Researcher: The target is a flavin reductase like domain-containing protein from Chloroflexota.

Target sequence: MPVSAEMLRQAMRNWTTGVSVVTSCANGVCHGMTVNSFTSVSLDPPLVTVTLNRNTRTQALVAQSGVFGVTILREGQEAISKRFAGHSTEAVDRLAGLETFHLVTGVPLLKDGLVALDCRVVYEYPLPNSVLYIAEVLAIQSGEPGQPLVYHNRTYHKLVR

Starting minibinder: MTEEFKEAFRELASLLQRLIQRAYERGDEETTKRLNKAFNELWDLYEAIIEALGIDDDEFQVQ

Here is the predicted structure of the unmutated complex.
Amino acid sequence: MPVSAEMLRQAMRNWTTGVSVVTSCANGVCHGMTVNSFTSVSLDPPLVTVTLNRNTRTQALVAQSGVFGVTILREGQEAISKRFAGHSTEAVDRLAGLETFHLVTGVPLLKDGLVALDCRVVYEYPLPNSVLYIAEVLAIQSGEPGQPLVYHNRTYHKLVR
Amino acid sequence: MTEEFKEAFRELASLLQRLIQRAYERGDEETTKRLNKAFNELWDLYEAIIEALGIDDDEFQVQ
């Protein structure tokens, strides 16, 4: 029996991840989206990956500009995560009212995360419903030390000490 | 039909991005601002349609 999309979705709910916000800009328009598809794939050269759904505003911006930022979220930032996951249908600018900063690409990075990475795409692999990006990390800014926001089985968690 | 809709929308969004890029590169700030607003409104509309039809779920990208 072939694996259905629903079977895989259910299986992947057992996989624990951090939570990141991917941001991008092209030609003066910026947007961002929450992902849990972020991972590191090389230290030298410094490469990371994200996979973005093909029909999202953020993916359209990354495809145009070739750059994106990644902000890794800290415990207590569930509201930020939900904001960038698109749980509001109102025409709200996701970045409006949030404190952001820039490093080298000009993409806005969220200020209060654990760490922000500023990235340039070096490889793009289109899939039927998503695009896998491999990107070089051009700059990194660490925030204050702290604990991560954790995602498991569609629920936010925190590390227990 | 749903995949044909998504593809057509992506083409429309891509076309709008090219118009924005041209205005931006020539320094036409007013045109860029108006087209950027249109871009965001187009995407807002798409997201509302997709939600109303129940096509995408609320889980994170990607799995």
């Amino acid at each position: 029996m072939p694996v259905s999309a629903e079977m895989l979705r259910q299986a992947m709910r057992n996989w624990t991840t951090g939570v990141s916000v991917v941001t991008s800009c092209a030609n003066g328009v910026c947007h961002g989206m929450t992902v849990n598809s972020f991972t590191s794939v090389s230290l030298d050269p410094p490469l990371v990956t994200v996979t973005l759904n093909r029909n999202t505003r953020t993916q359209a911006l990354v495809a145009q500009s070739g750059v994106f930022g990644v902000t890794i979220l800290r415990e207590g930032q569930e509201a930020i995560s939900k904001r960038f996951a698109g749980h509001s249908t109102e025409a709200v600018d996701r970045l409006a009212g949030l404190e952001t900063f820039h490093l080298v690409t000009g993409v806005p990075l969220l200020k209060d995360g654990l760490v922000a990475l500023d990235c340039r795409v070096v490889y793009e692999y289109p899939l039927p419903n998503s695009v896998l990006y491999i990107a070089e990390v051009l700059a990194i800014q660490s925030g204050e030390p702290g604990q991560p926001l954790v995602y498991h089985n569609r629920t936010y968690h925190k590390l227990v000490r | 039909m749903t995949e044909e809709f998504k593809e057509a929308f992506r083409e429309l969004a891509s076309l709008l991005q090219r118009l924005i890029q041209r205005a931006y590169e020539r320094g036409d700030e007013e045109t860029t601002k108006r087209l950027n607003k249109a871009f965001n409104e187009l995407w807002d509309l798409y997201e509302a349609i997709i939600e109303a039809l129940g096509i995408d779920d609320d889980e994170f990208q990607v799995q």

All structures and binding outcomes here are computed predictions, untested by experiment.

What does Asn40Asp/Trp43Asp/Gln61Ser do to the binder?

Modeller: Predicted binding is much weaker. On the binder's second helix, Asn40 hydrogen-bonds to target Arg57 and Trp43 covers target Asn55, Thr56 and Arg57, while tail residue Gln61 meets target Met33 and Asn53. The variant has no reliable placement. Added negative charge may be poor compensation for the lost aromatic surface.

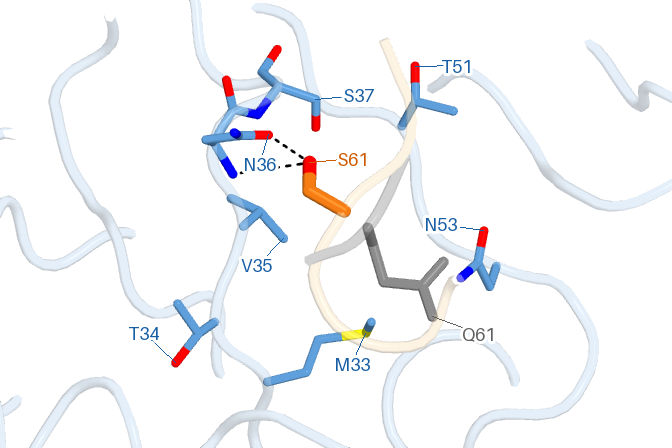
Gln61Ser near target Met33 and Asn53, with the old side chain gray, the new orange and target residues blue. Dashes in these pictures mark polar contacts in a single prediction; a bond that most other predictions lack is treated as absent in the text.

Researcher: What about Glu47Pro/Asp58Asn/Gln61Ser?

Modeller: It underperforms the starting design badly in silico, with no dependable pose. Binder Glu47 gives up its salt bridge to target Arg57, and proline probably disturbs the second helix. Binder Asp58 has no consistent contact to lose, though either tail substitution could contribute.

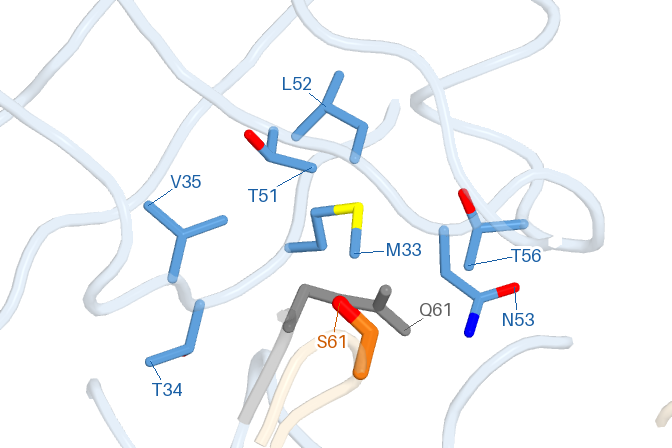
Gln61Ser beside target Met33, Thr51 and Asn53.

Researcher: And Tyr24Ala/Trp43Lys?

Modeller: Predicted binding is far weaker, and the pose is uncertain. The binder loses the first-helix ring lying against target Asn27, along with its tryptophan. Lysine would also bring positive charge near target Arg57, a likely source of repulsion.

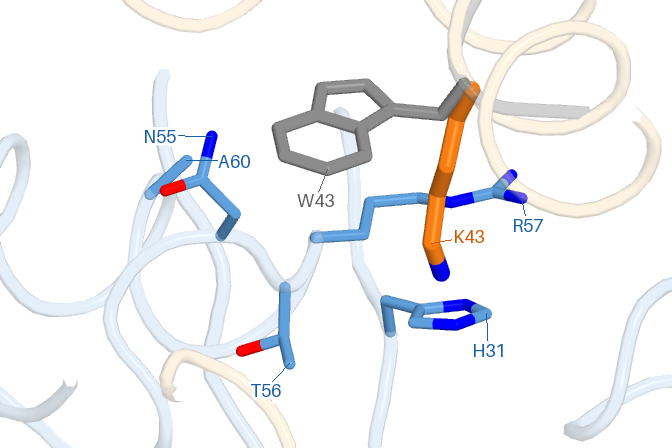
Trp43Lys with target Asn55, Thr56 and Arg57.

Researcher: How does Gln21Asn/Asp44Asn/Phe60Lys fare?

Modeller: It heavily underperforms in silico and cannot be placed reliably. In the incumbent, still the starting design, Gln21 hydrogen-bonds to target Gln64, Asp44 pairs with target Arg57, and Phe60 nestles against target Thr34, Asn36, Ala85 and Tyr151. Shortening the first, neutralizing the second or charging the third could each hurt.

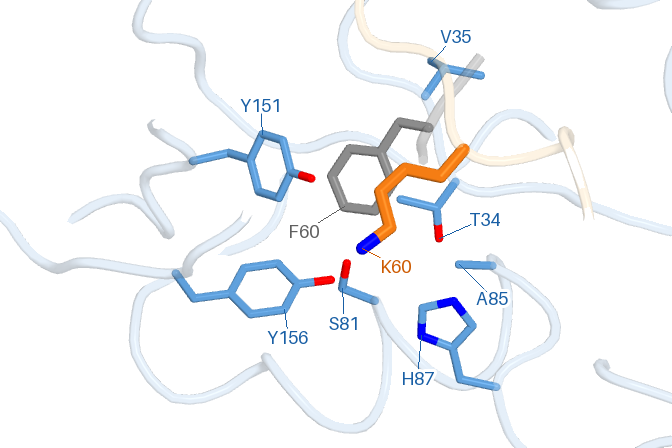
Phe60Lys among target Thr34, Ala85 and Tyr151.

Researcher: What happens with Arg10Gln/Gln21Asp/Phe60Ala?

Modeller: Much weaker binding is predicted, with no settled pose. Replacing binder Arg10 removes a like charge near target Arg54, but that side chain also hydrogen-bonds to target Asn55. Any relief may be outweighed by losing the Phe60 ring and shortening the binder's reach toward target Gln64.

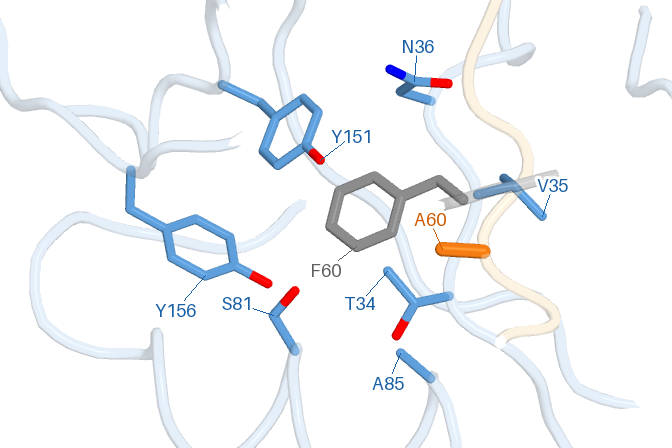
Phe60Ala among target Thr34, Asn36, Ala85 and Tyr151.

Researcher: And Arg10Tyr/Phe39His/Glu47Ser?

Modeller: This design underperforms by a wide margin in silico, its placement unresolved. Binder Phe39 sits against target Val29, Arg57 and Leu61, a largely greasy patch that probably suits polar histidine less well. Serine also cannot keep the salt bridge to target Arg57.

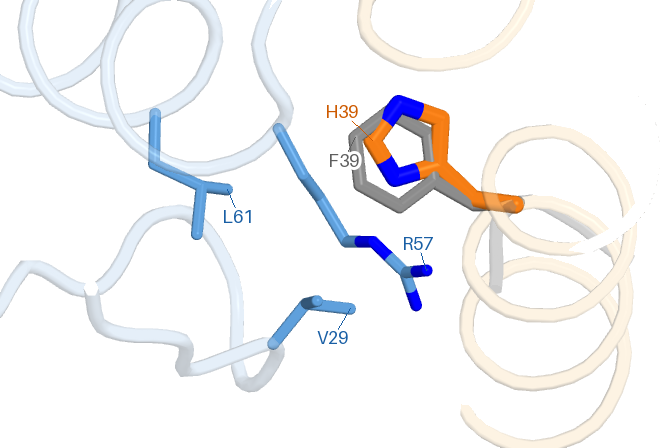
Phe39His with target Val29, Arg57 and Leu61.

Researcher: What about Ile20Val/Tyr24Val/Glu47Asp?

Modeller: Predicted binding is much weaker, and no clear pose emerges. Binder Ile20 and Tyr24 both rest on target Asn27, while binder Glu47 reaches target Arg57. Every substitution shortens a side chain, so lost reach is a plausible cause even with charge preserved.

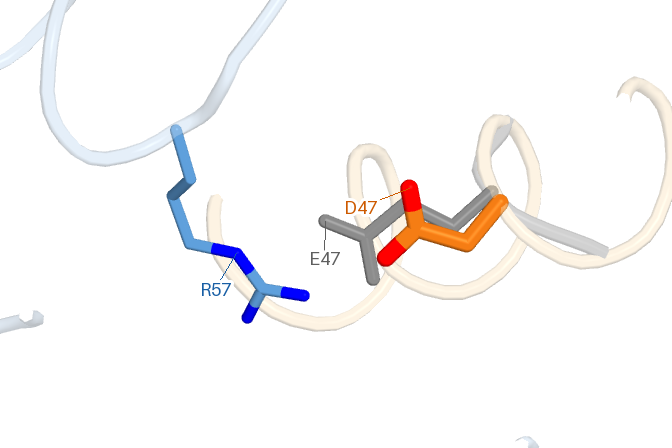
Glu47Asp with target Arg57.

Researcher: How about Glu47His/Glu59Ser/Phe60Tyr?

Modeller: In silico it greatly underperforms, without a trustworthy pose. The binder loses the acids through which position 47 pairs with target Arg57 and position 59 with target Arg13 and Arg154. That may matter on such a positive surface, though tyrosine's added hydroxyl cannot be judged separately.

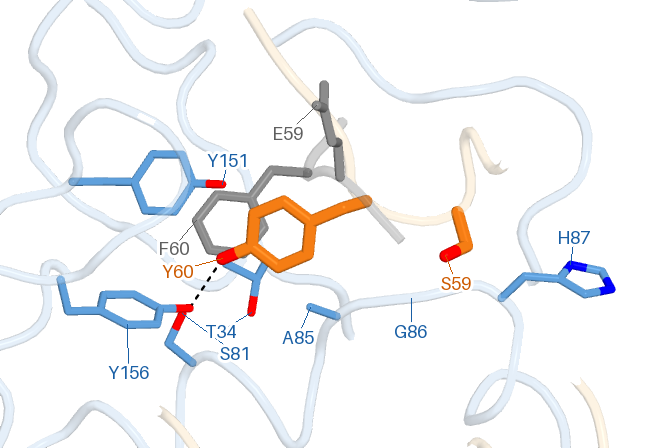
Phe60Tyr and Glu59Ser with target Thr34, Ala85 and Tyr151.

Researcher: What does Trp43Tyr/Gln61Asp do?

Modeller: Predicted binding is stronger, making this the incumbent. Binder Tyr43 keeps a ring against target Thr56 and Arg57, which may explain why it is tolerated. Binder Asp61 has no steady partner, giving up target Met33 and Asn53, and binder Lys6 stops packing against target Asn55. These contacts do not explain the gain.

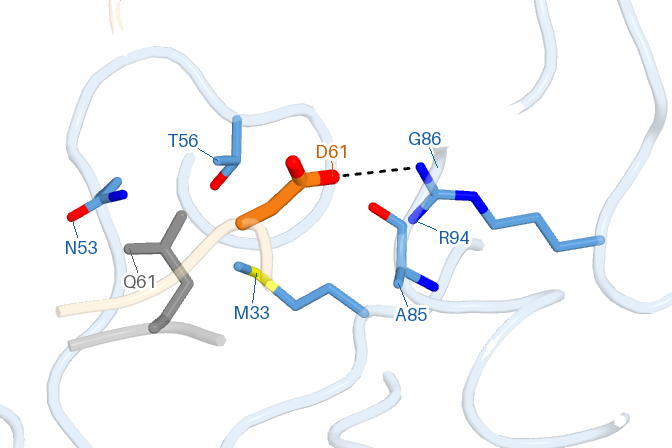
Gln61Asp with target Met33, Asn53 and Arg94.

Researcher: And Gln21Lys/Asn40Phe/Glu59Asp?

Modeller: It outperforms the incumbent in silico, and all its substitutions carry forward. Binder Phe40 lies against target Val29, His31 and Arg57, with a backbone hydrogen bond to that arginine. Binder Glu59 by now only grazes target Ala85, whereas Asp59 hydrogen-bonds to target Asn53 and Ser130. Binder position 21 trades its bond to target Gln64 for packing against Asn27.

The pose also shifts: binder Lys6, Phe9 and Tyr24 gain target Asn129, Asn55 and Gly28 respectively, while some hydrogen bonds to Asn55 disappear. The new ring plausibly helps, but its effect is not isolated.

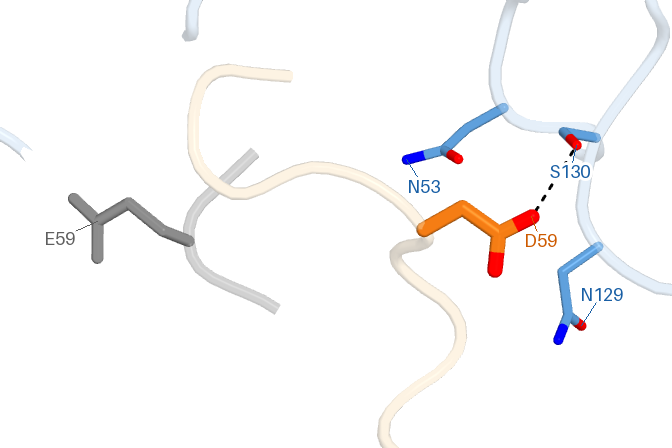
Glu59Asp with target Asn53, Asn129 and Ser130.

Researcher: What about Glu3Phe/Phe39Tyr/Asp58Ser?

Modeller: Predicted binding is far weaker, with the placement uncertain. Binder Phe39 now touches target Arg57, Ala60 and Leu61, where a hydroxyl may be costly to bury. Binder Glu3 merely brushes target Pro128, and binder Asp58 makes a backbone hydrogen bond to target Arg9, near which its charge might also help.

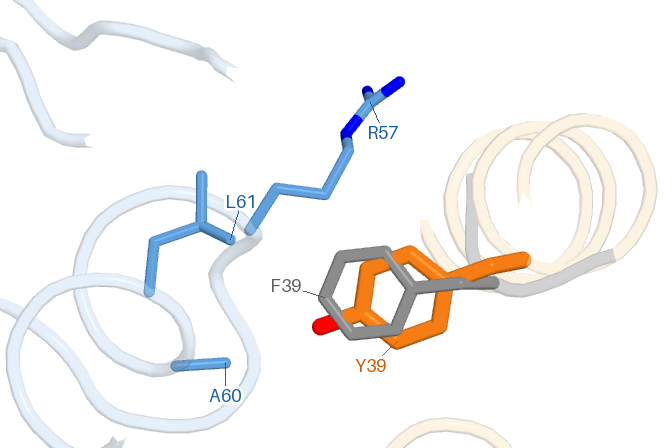
Phe39Tyr beside target Arg57, Ala60 and Leu61.

Researcher: How does Tyr24Gln/Glu47Val fare?

Modeller: It underperforms severely in silico. Binder position 24 leaves target Asn27 and Gly28 for Gln64, and position 47 swaps a marginal contact with target Arg57 for His87. The binder shifts, so its Ala13, Ser14 and Gln17 meet target Asn55 while its Lys6 and Phe9 lose contacts. The tyrosine may help hold the first helix in register.

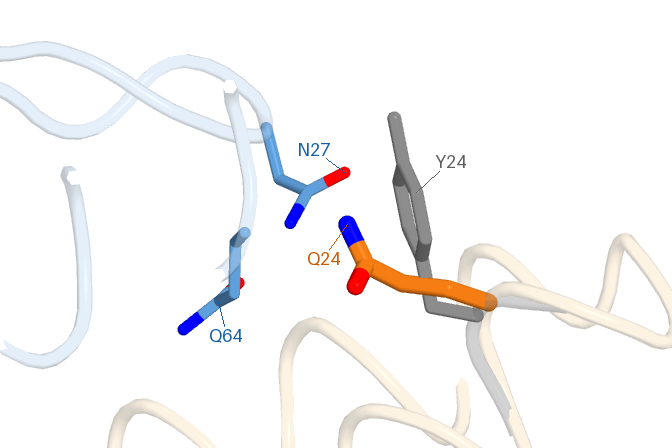
Tyr24Gln with target Asn27 and Gln64.

Researcher: And Lys21Tyr/Asp44Glu/Asp57Glu?

Modeller: Much weaker binding is predicted, and no pose is convincing. A longer acid might misalign binder Asp44's salt bridge to target Arg57, or tyrosine might crowd target Asn27. Binder Asp57 only skims the target, and the cause remains unclear.

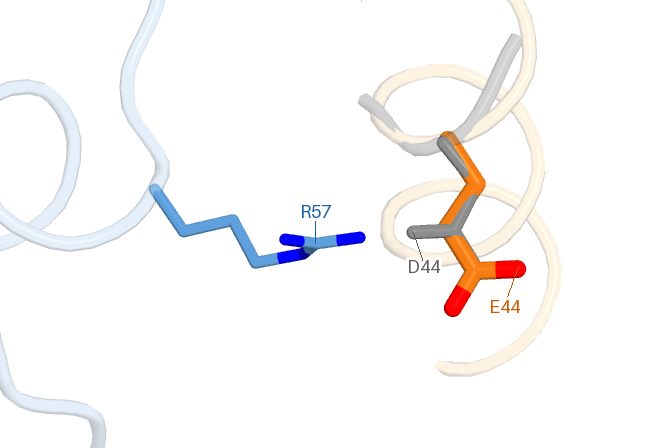
Asp44Glu with target Arg57.

Researcher: What happens with Gln17Phe/Tyr43Glu/Tyr46Gln?

Modeller: The design greatly underperforms in silico and lacks a dependable pose. Binder Tyr43 covers target Asn55 through Arg57, and binder Tyr46 both touches and hydrogen-bonds to target Asn55, so losing both rings is probably costly. Phenylalanine also cannot reproduce binder Gln17's hydrogen bond to the backbone of target Ala60.

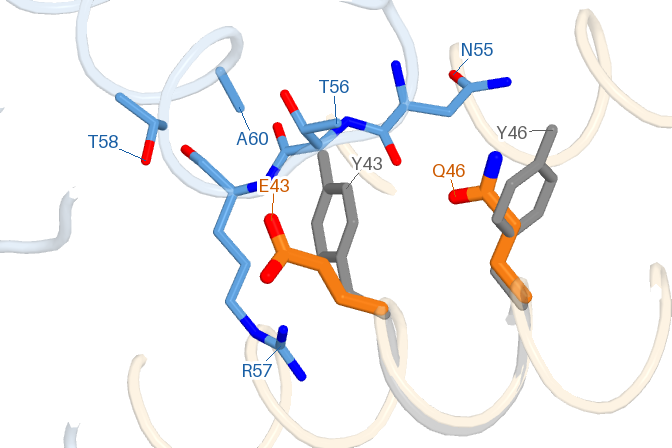
Tyr43Glu and Tyr46Gln with target Asn55, Thr56 and Arg57.

Researcher: And Arg10Leu/Asn36Thr/Phe39Tyr?

Modeller: Predicted binding is much weaker, with no reliable placement. Binder Arg10 lies along target Arg54 and Asn55, and binder Asn36 bonds to the backbone of target Asn27, which threonine may not reach. Tyrosine at 39 is again a suspect, though again accompanied by other substitutions.

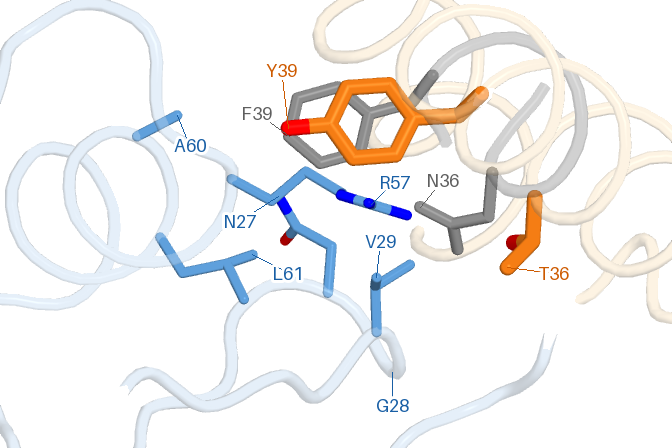
Phe39Tyr and Asn36Thr with target Asn27, Val29, Arg57 and Leu61.

Researcher: What about Gln17Met/Asn36Gln/Phe39Trp?

Modeller: It outperforms in silico and becomes the incumbent. Binder Met17 gives up the hydrogen bond to target Ala60 and rests against Asn27 and Gln64. Binder Gln36 bonds to the backbone of target Gly28 as well as Asn27, and binder Trp39 spans target Val29, Arg57 and Leu61. Longer reach and a broader nonpolar face may both contribute.

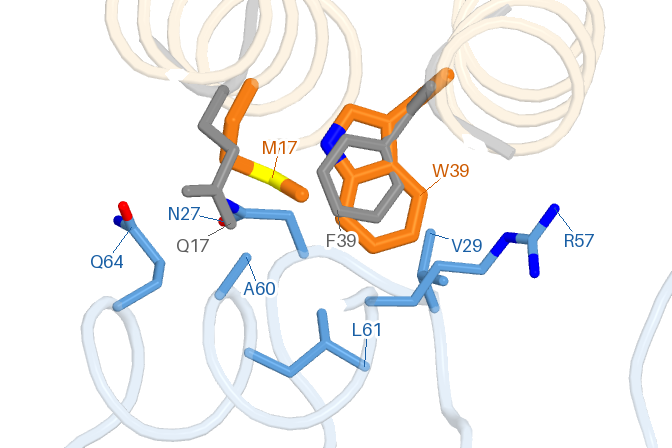
Phe39Trp and Gln17Met with target Asn27, Val29, Leu61 and Gln64.

Researcher: How does Met17Phe/Gln36Asn do?

Modeller: Predicted binding is weaker. Binder Phe17 adds packing against target Ala60 and Leu61, and binder Ile20 and Trp39 gain contacts too, but binder Asn36 misses target Gly28. That lost hydrogen bond, or a poorer fit of the rigid ring, may outweigh the extra packing.

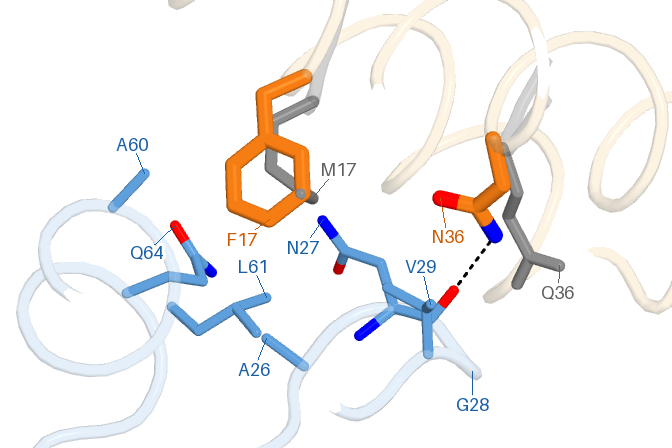
Met17Phe and Gln36Asn with target Asn27, Gly28, Ala60 and Gln64.

Researcher: And Tyr24Thr/Tyr43Gln?

Modeller: It underperforms badly in silico, leaving the pose undetermined. Smaller polar side chains replace the rings against target Asn27 and Gly28 and against target Asn55 through Arg57. Both patches seem to prefer a broad aromatic surface.

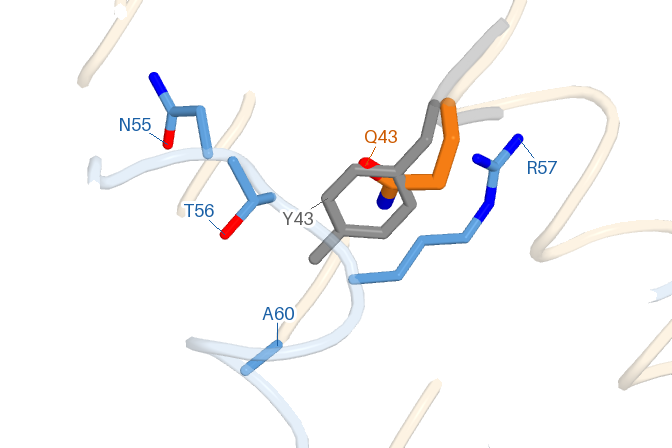
Tyr43Gln with target Asn55, Thr56 and Arg57.

Researcher: Which design is best overall?

Modeller: The incumbent, carrying Gln17Met/Gln21Lys/Asn36Gln/Phe39Trp/Asn40Phe/Trp43Tyr/Glu59Asp/Gln61Asp, whose predicted binding is far stronger than the starting design's.

Its sequence: MTEEFKEAFRELASLLMRLIKRAYERGDEETTKRLQKAWFELYDLYEAIIEALGIDDDDFDVQ

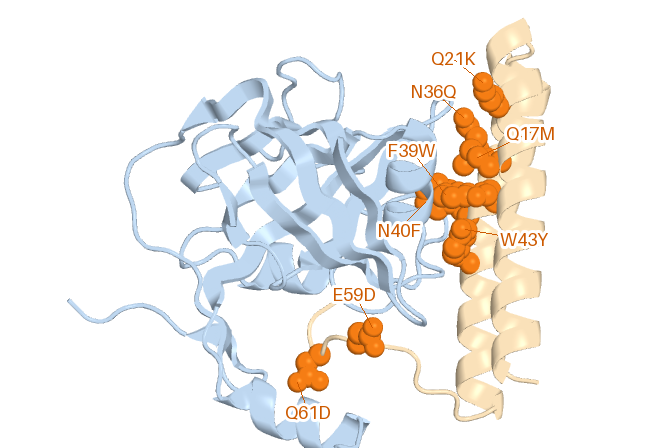
The final complex, with the target pale blue, the binder pale orange and substituted side chains as orange spheres.

Researcher: What does this target want from a binder?

Modeller: The predictions favor aromatic rings around target Arg57: binder Trp39 toward target Val29 and Leu61, Phe40 toward target His31, and Tyr43 over target Asn55 and Thr56. Binder Asp44 supplies the salt bridge, and binder Tyr46, Phe9 and Arg10 gather around target Asn55. At the target's Asn27 and Gly28 loop, they favor a ring at binder position 24, flexible methionine at 17 and glutamine at 36 to reach the backbone.

They also favor an acidic tail. In the final model, binder Asp56 and Asp61 pair with target Arg9, Asp61 also with target Arg13, and Asp59 bonds to target Ser130. Binder Phe60 now rests against target Ser37 and Thr51, and binder Val62 against target Val35, Asn36 and Tyr151.

The predictions disfavor designs that remove rings at binder positions 24, 43 or 60, put histidine or tyrosine at 39, alter Asp44 or place proline in the second helix. Since every design changes several residues together, each single-position preference remains an inference.